# Changing a nanobody against a YlxR domain-containing protein

A surface that mixes charged side chains, hydrophobic groups and loop backbone poses an awkward chemical problem: a binder must cover the greasy parts without burying polar groups that have no partner. The site on this target, a YlxR domain-containing protein from unclassified Chloroflexota, was such a surface. All structures and binding outcomes here were computed, with no laboratory measurement behind them.

Target sequence, possibly a single domain of the protein: MKHIPQRTCIACREVKPKRQLIRVVYSSATRIAEVDRSGRKPGRGAYLCSASSCWGKRLSKNRLEHVLRGRIGNENWADIVRSGAELTANVEERSLEVGDLE

Starting nanobody: EVQLQASGGGFVQPGGSLRLSCAASGSLSKFFAVGWFRQAPGKEREFVSAINVFYDDASYYADSVKGRFTISRDNSKNTVYLQMNSLRAEDTATYYCAPAGFGFKASSIKYWGQGTQVTVSS

Modelled complex:
């Protein structure tokens, strides 16, 4: 096990170093989730890749709510998806072709 | 839509220095990371350096440029810099900057802006 903290992306299920994932934090007091730019905001966190494929079809509101152990409103969900799409607009995760590895 | 524009290329002798600029049309906070990539004639684009602009200023370098190149940013100017020292002929290429994610692979980048030419020649 590495000394570097790792987390699982809730969309693609791959394990990556924590600081290479985008954290979404949930406050049960306000029932609001948000993209956490500090990485240290109090609350339960969910982590997603910095690639557009993990902020699209692979991500669902139910999946996010399950990981955060809390429900969020539809407007809050839309804001989160928009934030992730903006952060990852120019980066897509594609299956590696044989040539890409060699 | 925030765009990135690379500039600062030129002609330089081996051992010389250049500083490239990657100017954003808006806030760098719209990106997870900004990366520098380069393409020599007849070769594929390759990773050079990247800086995480989302959490911290963690910097990453290809092995071929470690110790010679330094990436940095100036948030007040929405600009990322690549300081290139001890330049070699093998550094000759068109240099591009682009929004990047984890892995910093050129193959994962969807859109490329114009690049800036760096030519290292005696």
């Amino acid at each position: 096990m590495k000394h570097i903290p790792q987390r699982t992306c809730i969309a693609c299920r791959e394990v990556k170093p924590k600081r290479q994932l985008i954290r979404v934090v949930y406050s049960s007091a306000t029932r609001i989730a948000e993209v956490d730019r500090s990485g240290r905001k109090p609350g339960r966190g969910a982590y997603l890749c910095s690639a557009s494929s993990c902020w699209g079809k692979r991500l669902s509101k139910n999946r996010l709510e399950h990981v955060l152990r809390g429900r969020i409103g539809n407007e809050n969900w839309a804001d989160i998806v928009r934030s992730g799409a903006e952060l990852t607009a120019n980066v897509e995760e594609r299956s590696l072709e044989v040539g890409d590895l060699e | 839509e925030v765009q990135l524009q690379a500039s600062g290329g030129g002609f330089v002798q081996p051992g010389g220095s250049l500083r490239l600029s990657c100017a954003a049309s808006g806030s760098l906070s719209k990106f997870f990371a900004v990366g520098w990539f380069r393409q020599a004639p007849g070769k594929e684009r390759e990773f050079v350096s990247a800086i995480n602009v989302f959490y911290d200023d963690a910097s990453y370098y290809a092995d071929s440029v470690k110790g010679r190149f330094t990436i940095s940013r100036d948030n007040s100017k929405n600009t990322v810099y690549l300081q290139m020292n001890s330049l070699r002929a093998e550094d000759t290429a068109t240099y591009y900057c682009a929004p990047a994610g984890f892995g910093f692979k050129a193959s994962s980048i969807k859109y490329w802006g114009q690049g800036t030419q760096v030519t290292v020649s005696s």

Residues were numbered sequentially along each chain, not by an antibody scheme. A script chose the changes, and each trial was built on and compared with the current lead, initially the starting nanobody.

## 1. Tyr55 to Asn and Ile109 to Leu

The variant with Tyr55 to Asn in CDR2 and Ile109 to Leu in CDR3 was predicted to bind the target far worse. Tyr55 had rested against target Arg19 and Arg37 to Gly39 and hydrogen-bonded to the backbone of target Leu21 and Arg23, while Ile109 had only grazed target Asn90. The variant could not be placed reliably, so its contacts were unknown. The starting design remained the current lead.

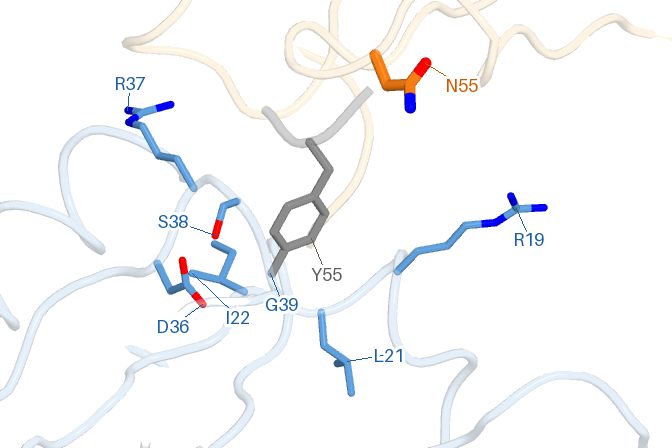
Tyr55 to Asn, overlaid on the earlier pose near target Arg19, Leu21 and Arg37, with the old side chain gray, the new one orange and target residues blue. Each close-up shows one of several predicted models, with close polar atoms joined by dashes; a bond that most other predictions lack is treated as absent in the text.

## 2. Phe54 to Tyr and Pro99 to Val

Phe54 to Tyr in CDR2 with Pro99 to Val in CDR3 was predicted to leave the binder far less able to bind. Phe54 had sat among target Ile22, Val35, Asp36, Arg37 and Leu87, and Pro99 against target Asn90. No dependable binding geometry emerged. Either a hydroxyl in a partly greasy patch or the loss of proline's rigidity could have been responsible.

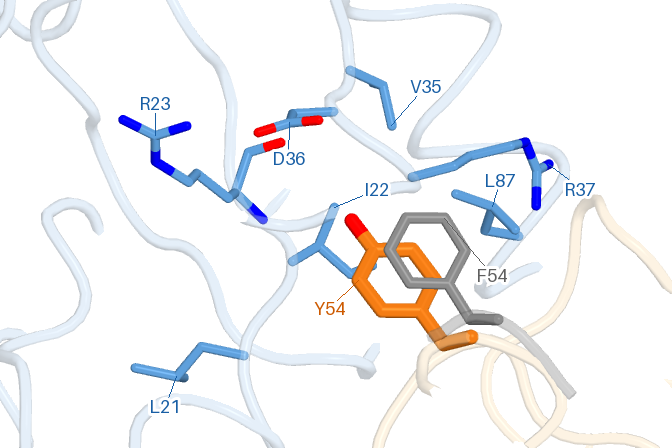
Phe54 to Tyr, overlaid on the earlier pose near target Ile22, Val35 and Leu87.

## 3. Gly101 to Met and Phe102 to Trp

Gly101 to Met and Phe102 to Trp, both in CDR3, greatly impaired predicted binding. Met101 leaned on target Ala51 and Val91, where glycine had made little contact. Trp102 still covered target Lys16 and Gln20 but lacked the hydrogen bond from Phe102's backbone to target Ser50. The added bulk may have displaced the loop.

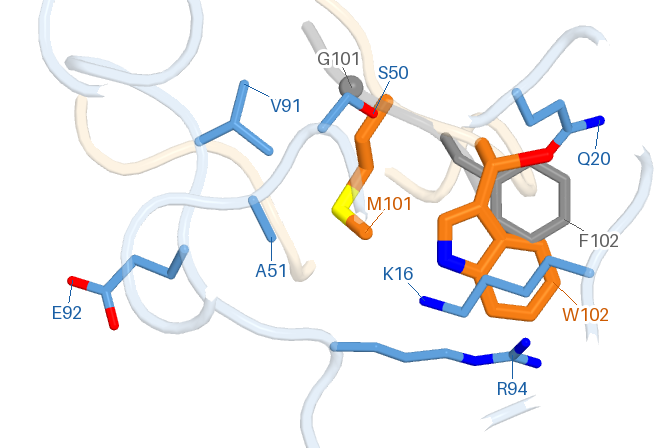
Phe102 to Trp and Gly101 to Met near target Gln20, Ser50 and Val91.

## 4. Val53 to Leu

Val53 to Leu in CDR2 gave a predicted loss in affinity. Valine had no lasting target contact, and leucine only brushed target Arg37. The binder's Ser108 even gained a hydrogen bond to the backbone of target Glu92, so the contacts did not explain the loss.

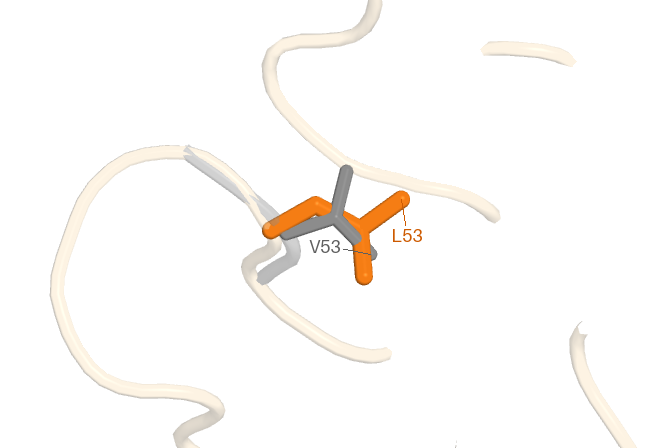
Val53 to Leu, with no target residue near enough to be drawn.

## 5. Tyr55 to Ile

The Tyr55 to Ile substitution reduced computed affinity for the target. Isoleucine only skimmed target Asp36, Arg37 and Ser38, giving up tyrosine's packing and its hydrogen bonds to target Leu21 and Arg23. Hydrophobicity alone apparently could not replace a long, flat ring with a polar tip.

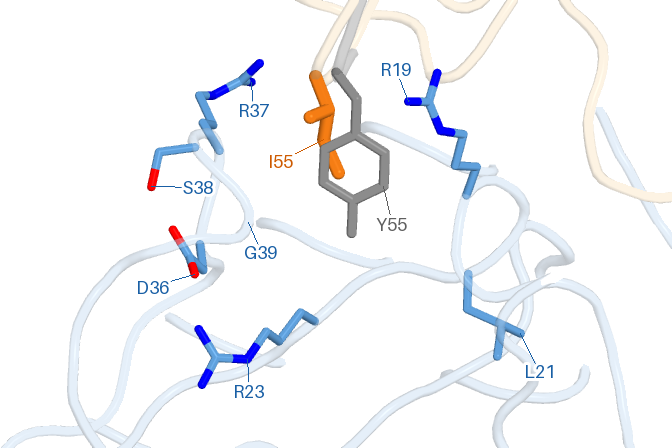
Tyr55 to Ile near target Arg19, Leu21, Arg23 and Arg37.

## 6. Tyr55 to Gly

For Tyr55 to Gly, the model expected binding to fall. Without a side chain, the position kept only a faint contact with target Arg37. This again suggested that tyrosine's reach toward the target backbone mattered.

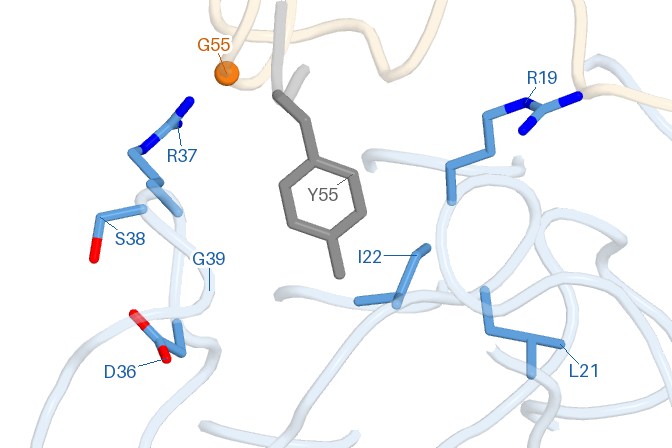
Tyr55 to Gly near target Arg19, Leu21 and Arg37.

## 7. Asn52 to Tyr and Tyr111 to Val

The variant with Asn52 to Tyr in CDR2 and Tyr111 to Val in CDR3 was predicted to bind worse. Tyr52 lay against target Arg19, which asparagine had hardly reached, and Val111 kept its backbone hydrogen bond to target Asn90. These contacts offered no reason for the decline.

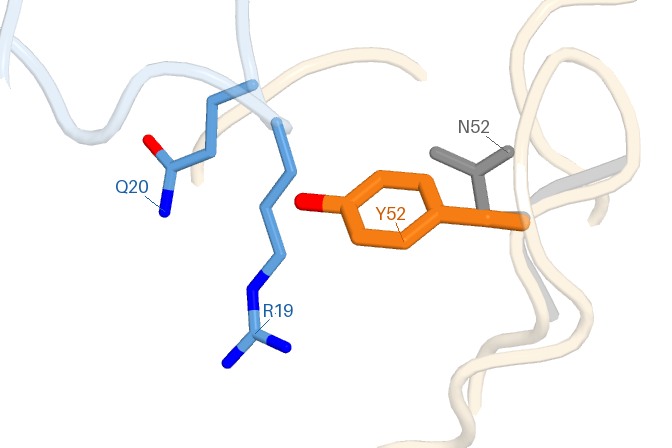
Asn52 to Tyr near target Arg19 and Gln20.

## 8. Tyr55 to Gln and Phe102 to Pro

Tyr55 to Gln with Phe102 to Pro was expected to leave the binder much less able to bind. The complex was too uncertain to read contacts from. Both changes removed an aromatic ring from the interface, and proline also lacks the backbone NH that may have bonded to target Ser50.

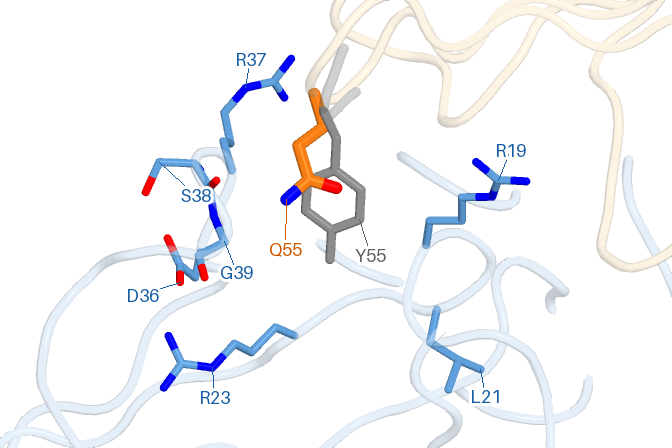
Tyr55 to Gln near target Arg19, Leu21 and Arg37.

## 9. Lys30 to Ser and Ser108 to Tyr

Lys30 to Ser in CDR1 with Ser108 to Tyr in CDR3 improved predicted binding. Ser30 gave up lysine's salt bridge with target Glu86. Tyr108 kept the backbone-to-backbone hydrogen bond with target Glu92 and added packing on target Glu92 and Glu93, plausibly along their nonpolar stems. Neither change could be credited alone, and both entered the current lead.

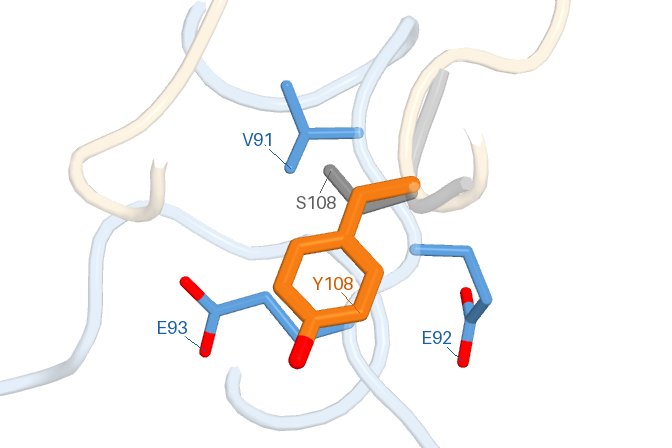
Ser108 to Tyr near target Val91, Glu92 and Glu93.

## 10. Tyr108 to Thr and Ile109 to Val

Tyr108 to Thr with Ile109 to Val brought a computed loss in affinity. Thr108 held on to target Glu92 but no longer covered target Glu93, and Val109 stayed marginal. A backbone hydrogen bond to target Asn90 was lost at the binder's Pro99 and gained at Lys110. The shorter side chains may have covered this loop less well.

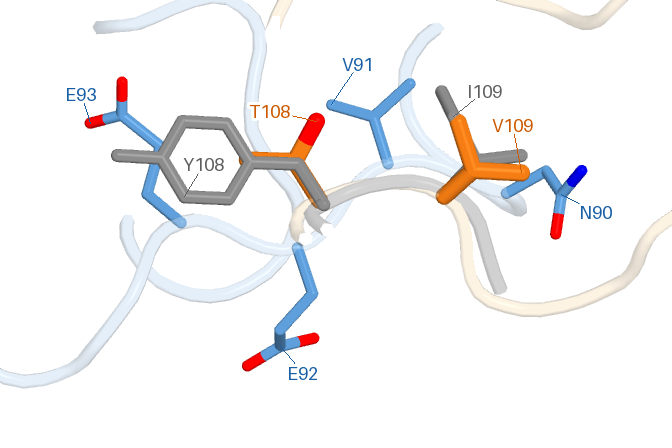
Tyr108 to Thr and Ile109 to Val near target Asn90 to Glu93.

## 11. Val53 to Leu and Gly103 to Pro

The substitutions Val53 to Leu and Gly103 to Pro, the latter in CDR3, enhanced predicted affinity. Leu53 again just brushed target Arg37, and position 103 had no lasting contact before or after. Proline may have stiffened CDR3 in a useful shape. Leu53 alone had been unfavorable, but in an earlier design, so proline's contribution was not isolated. Both changes joined the current lead.

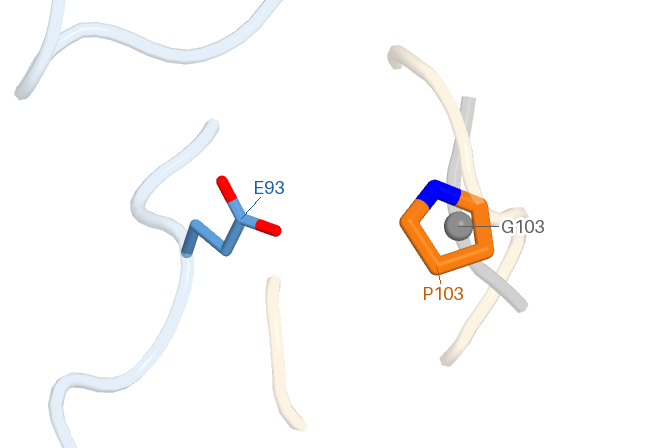
Gly103 to Pro near target Glu93.

## 12. Phe54 to Tyr

For Phe54 to Tyr, this time alone, the model expected binding to fall. Tyr54 hydrogen-bonded to the backbone of target Arg23 and Asp36 but stopped packing on target Val35 and Leu87. The binder's neighboring Tyr55 lost its bond to target Arg23 and its packing on target Arg37. The new polar contacts seemingly did not repay the lost hydrophobic fit.

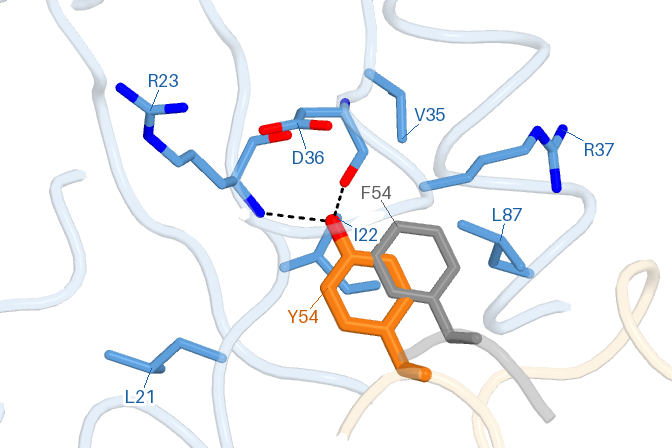
Phe54 to Tyr near target Arg23, Val35, Asp36 and Leu87.

## 13. Phe31 to Tyr and Phe32 to Lys

The CDR1 variant with Phe31 to Tyr and Phe32 to Lys was predicted to bind far worse. Position 31 remained at the fringe of target Leu87. Lys32 kept contact with target Ile22 and Ser50, reached target Leu21 and bonded to the backbone of target Arg19, while the binder's Phe54 and Lys110 lost contacts. Burying a charge among hydrophobic residues was a plausible cost.

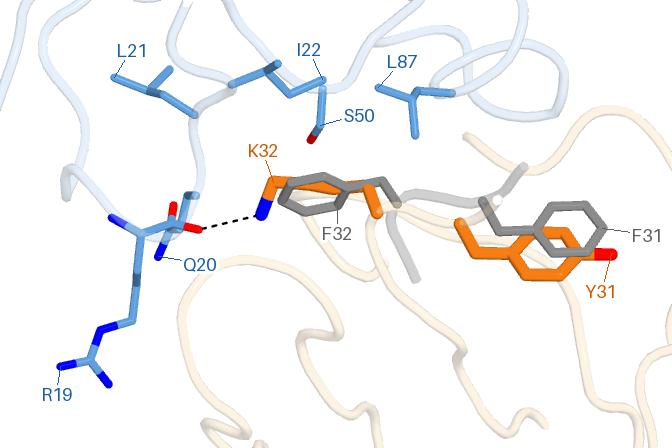
Phe32 to Lys and Phe31 to Tyr near target Arg19, Ile22 and Leu87.

## 14. Tyr108 to Leu

Tyr108 to Leu was predicted to leave the binder about as able to bind. Leucine preserved the backbone bond with target Glu92 and the packing on target Glu92 and Glu93, suggesting that nonpolar bulk sufficed without a ring. The current lead kept Tyr108.

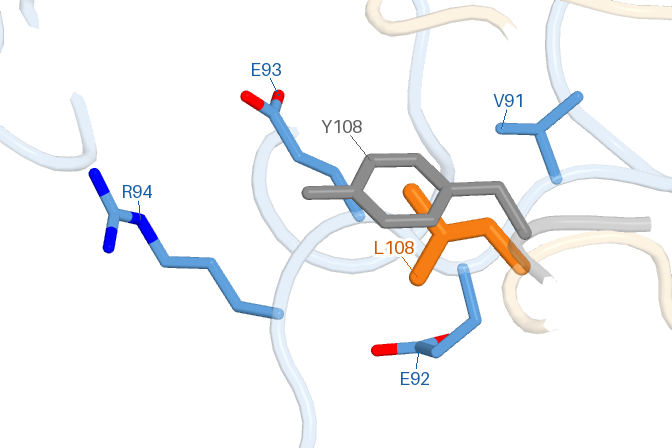
Tyr108 to Leu near target Glu92 and Glu93.

## 15. Tyr55 to Ser and Tyr108 to Asn

Tyr55 to Ser with Tyr108 to Asn impaired modelled binding. Ser55 lost tyrosine's packing and hydrogen bonds, scarcely reaching target Arg37, and Asn108 left target Glu93 uncovered. A new backbone bond from the binder's Leu53 to target Arg37 apparently did not compensate. Serine has a hydroxyl, but probably too little reach to use it as Tyr55 did.

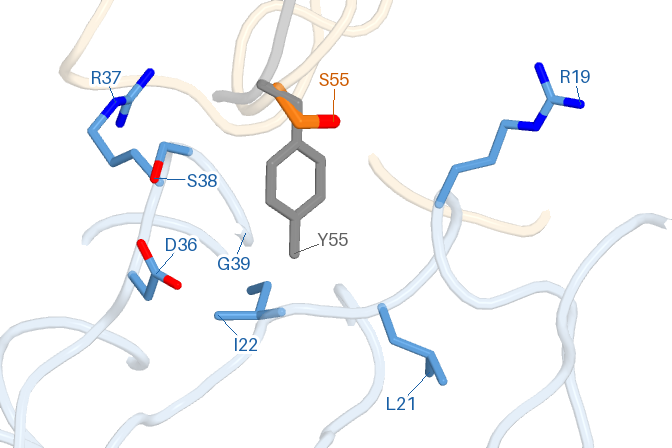
Tyr55 to Ser near target Arg19, Leu21 and Arg37.

## 16. Phe102 to Thr and Lys110 to Tyr

Phe102 to Thr with Lys110 to Tyr, both in CDR3, gave a large predicted loss in affinity. Phe102 had engaged target Gln20 and Ser50. Lys110 had hydrogen-bonded to target Ser52, Ala89 and Asn90 and lain along target Asn90 and Glu92. The variant found no trustworthy placement, and either change might have loosened the loop's hold.

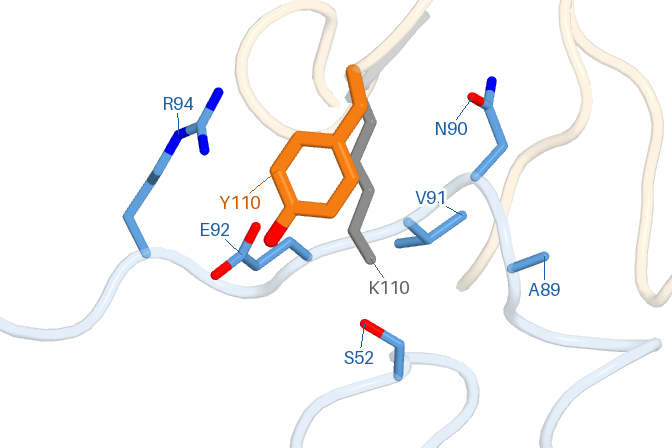
Lys110 to Tyr, overlaid on the earlier pose near target Ser52, Asn90 and Glu92.

## 17. Ser30 to Arg and Phe32 to Trp

The substitutions Ser30 to Arg and Phe32 to Trp were roughly neutral for predicted affinity. Arg30, like serine, only grazed target Glu86 and Leu87. Trp32 extended the packing on target Ile22 and Ser50 to Gln20 and Leu87, but the binder's Phe54 lost contact with target Ile22 and Asp36. Gains and losses may have cancelled, and neither change was kept.

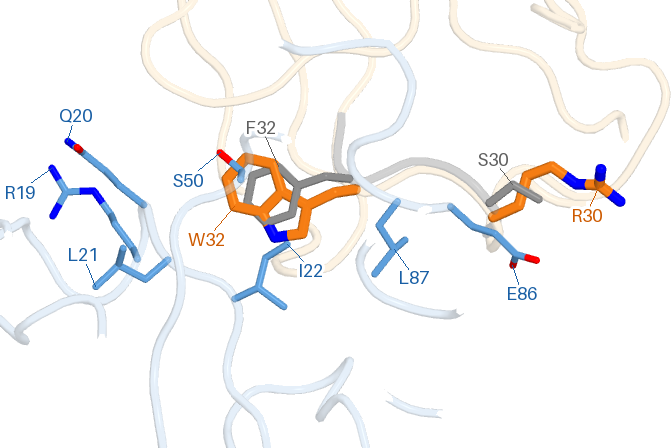
Phe32 to Trp and Ser30 to Arg near target Ile22, Glu86 and Leu87.

## 18. Phe32 to Val and Phe102 to Leu

For Phe32 to Val with Phe102 to Leu, the model expected binding to fall sharply. Val32 still met target Ile22 and Ser50 and added target Leu87. Leu102 stayed on target Gln20 but lost the backbone bond to target Ser50, and the binder's Tyr55 came off target Arg19. The smaller aliphatic groups perhaps filled the interface less well than the rings had.

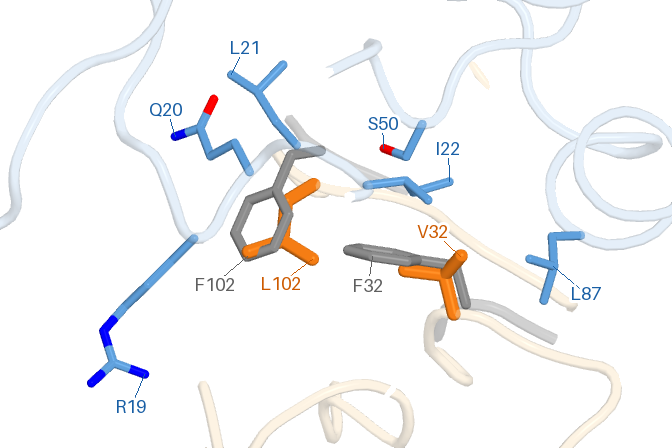
Phe32 to Val and Phe102 to Leu near target Gln20, Ile22 and Ser50.

## 19. Asp57 to Gly

The Asp57 to Gly variant, in CDR2, was predicted to bind better. Neither residue made lasting contact with the target, but other contacts shifted. The binder's Tyr55 gained hydrogen bonds to the backbone of target Lys18 and Arg37 and lost the one to Arg23. Its Phe32 reached target Leu21, while Phe54 left target Ile22 and Asp36. Glycine's flexibility may have let CDR2 settle differently, and the change entered the current lead.

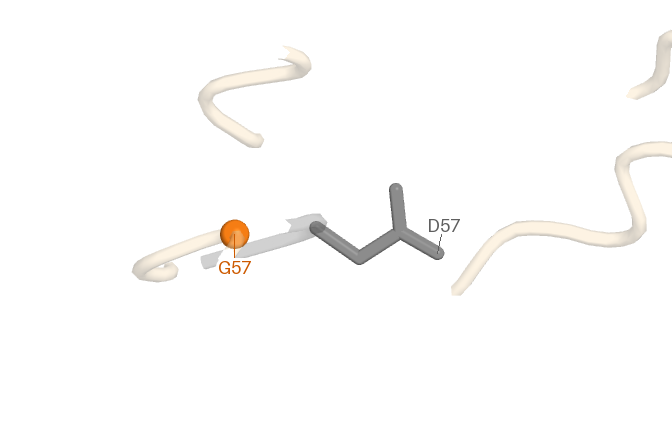
Asp57 to Gly, with no target residue near enough to be drawn.

## The resulting design

The best design overall carried Lys30 to Ser, Val53 to Leu, Asp57 to Gly, Gly103 to Pro and Ser108 to Tyr. It was predicted to bind far better than the start, with a confidently modelled interface.

Final nanobody: EVQLQASGGGFVQPGGSLRLSCAASGSLSSFFAVGWFRQAPGKEREFVSAINLFYDGASYYADSVKGRFTISRDNSKNTVYLQMNSLRAEDTATYYCAPAGFPFKASYIKYWGQGTQVTVSS

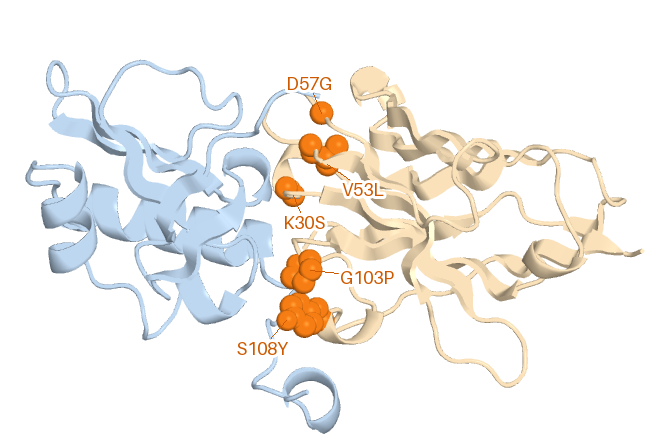
The final complex, with the target pale blue, the binder pale orange and side chains that differ from the start as orange spheres.

## What this target wanted from a binder

The predictions favored an aromatic core on the binder, with the clearest evidence in CDR2. Tyr55 combined ring packing with hydrogen bonds to the target backbone, and Phe54 covered target Val35 and Leu87. Paired changes also pointed to an aromatic residue at 32, against target Ile22, and phenylalanine at 102, against target Gln20 and Ser50.

Along the target loop from Asn90 to Glu93, the predictions favored backbone hydrogen bonds from CDR3 and a bulky side chain, tyrosine or leucine, at binder position 108. Lys110 lay along this loop too, though it was never changed alone. At the edges, the binder's Asp56 formed a salt bridge with target Arg19, and its Ser30 hydrogen-bonded to target Glu86. Outside the contacts, glycine at 57 was favored, as was proline at 103 together with Leu53.

The predictions argued against smaller residues at 55 and a hydroxyl at 54. Less certainly, since these changes came in pairs, they also argued against a charge at 32, any tested replacement of Phe102 and short polar residues at 108.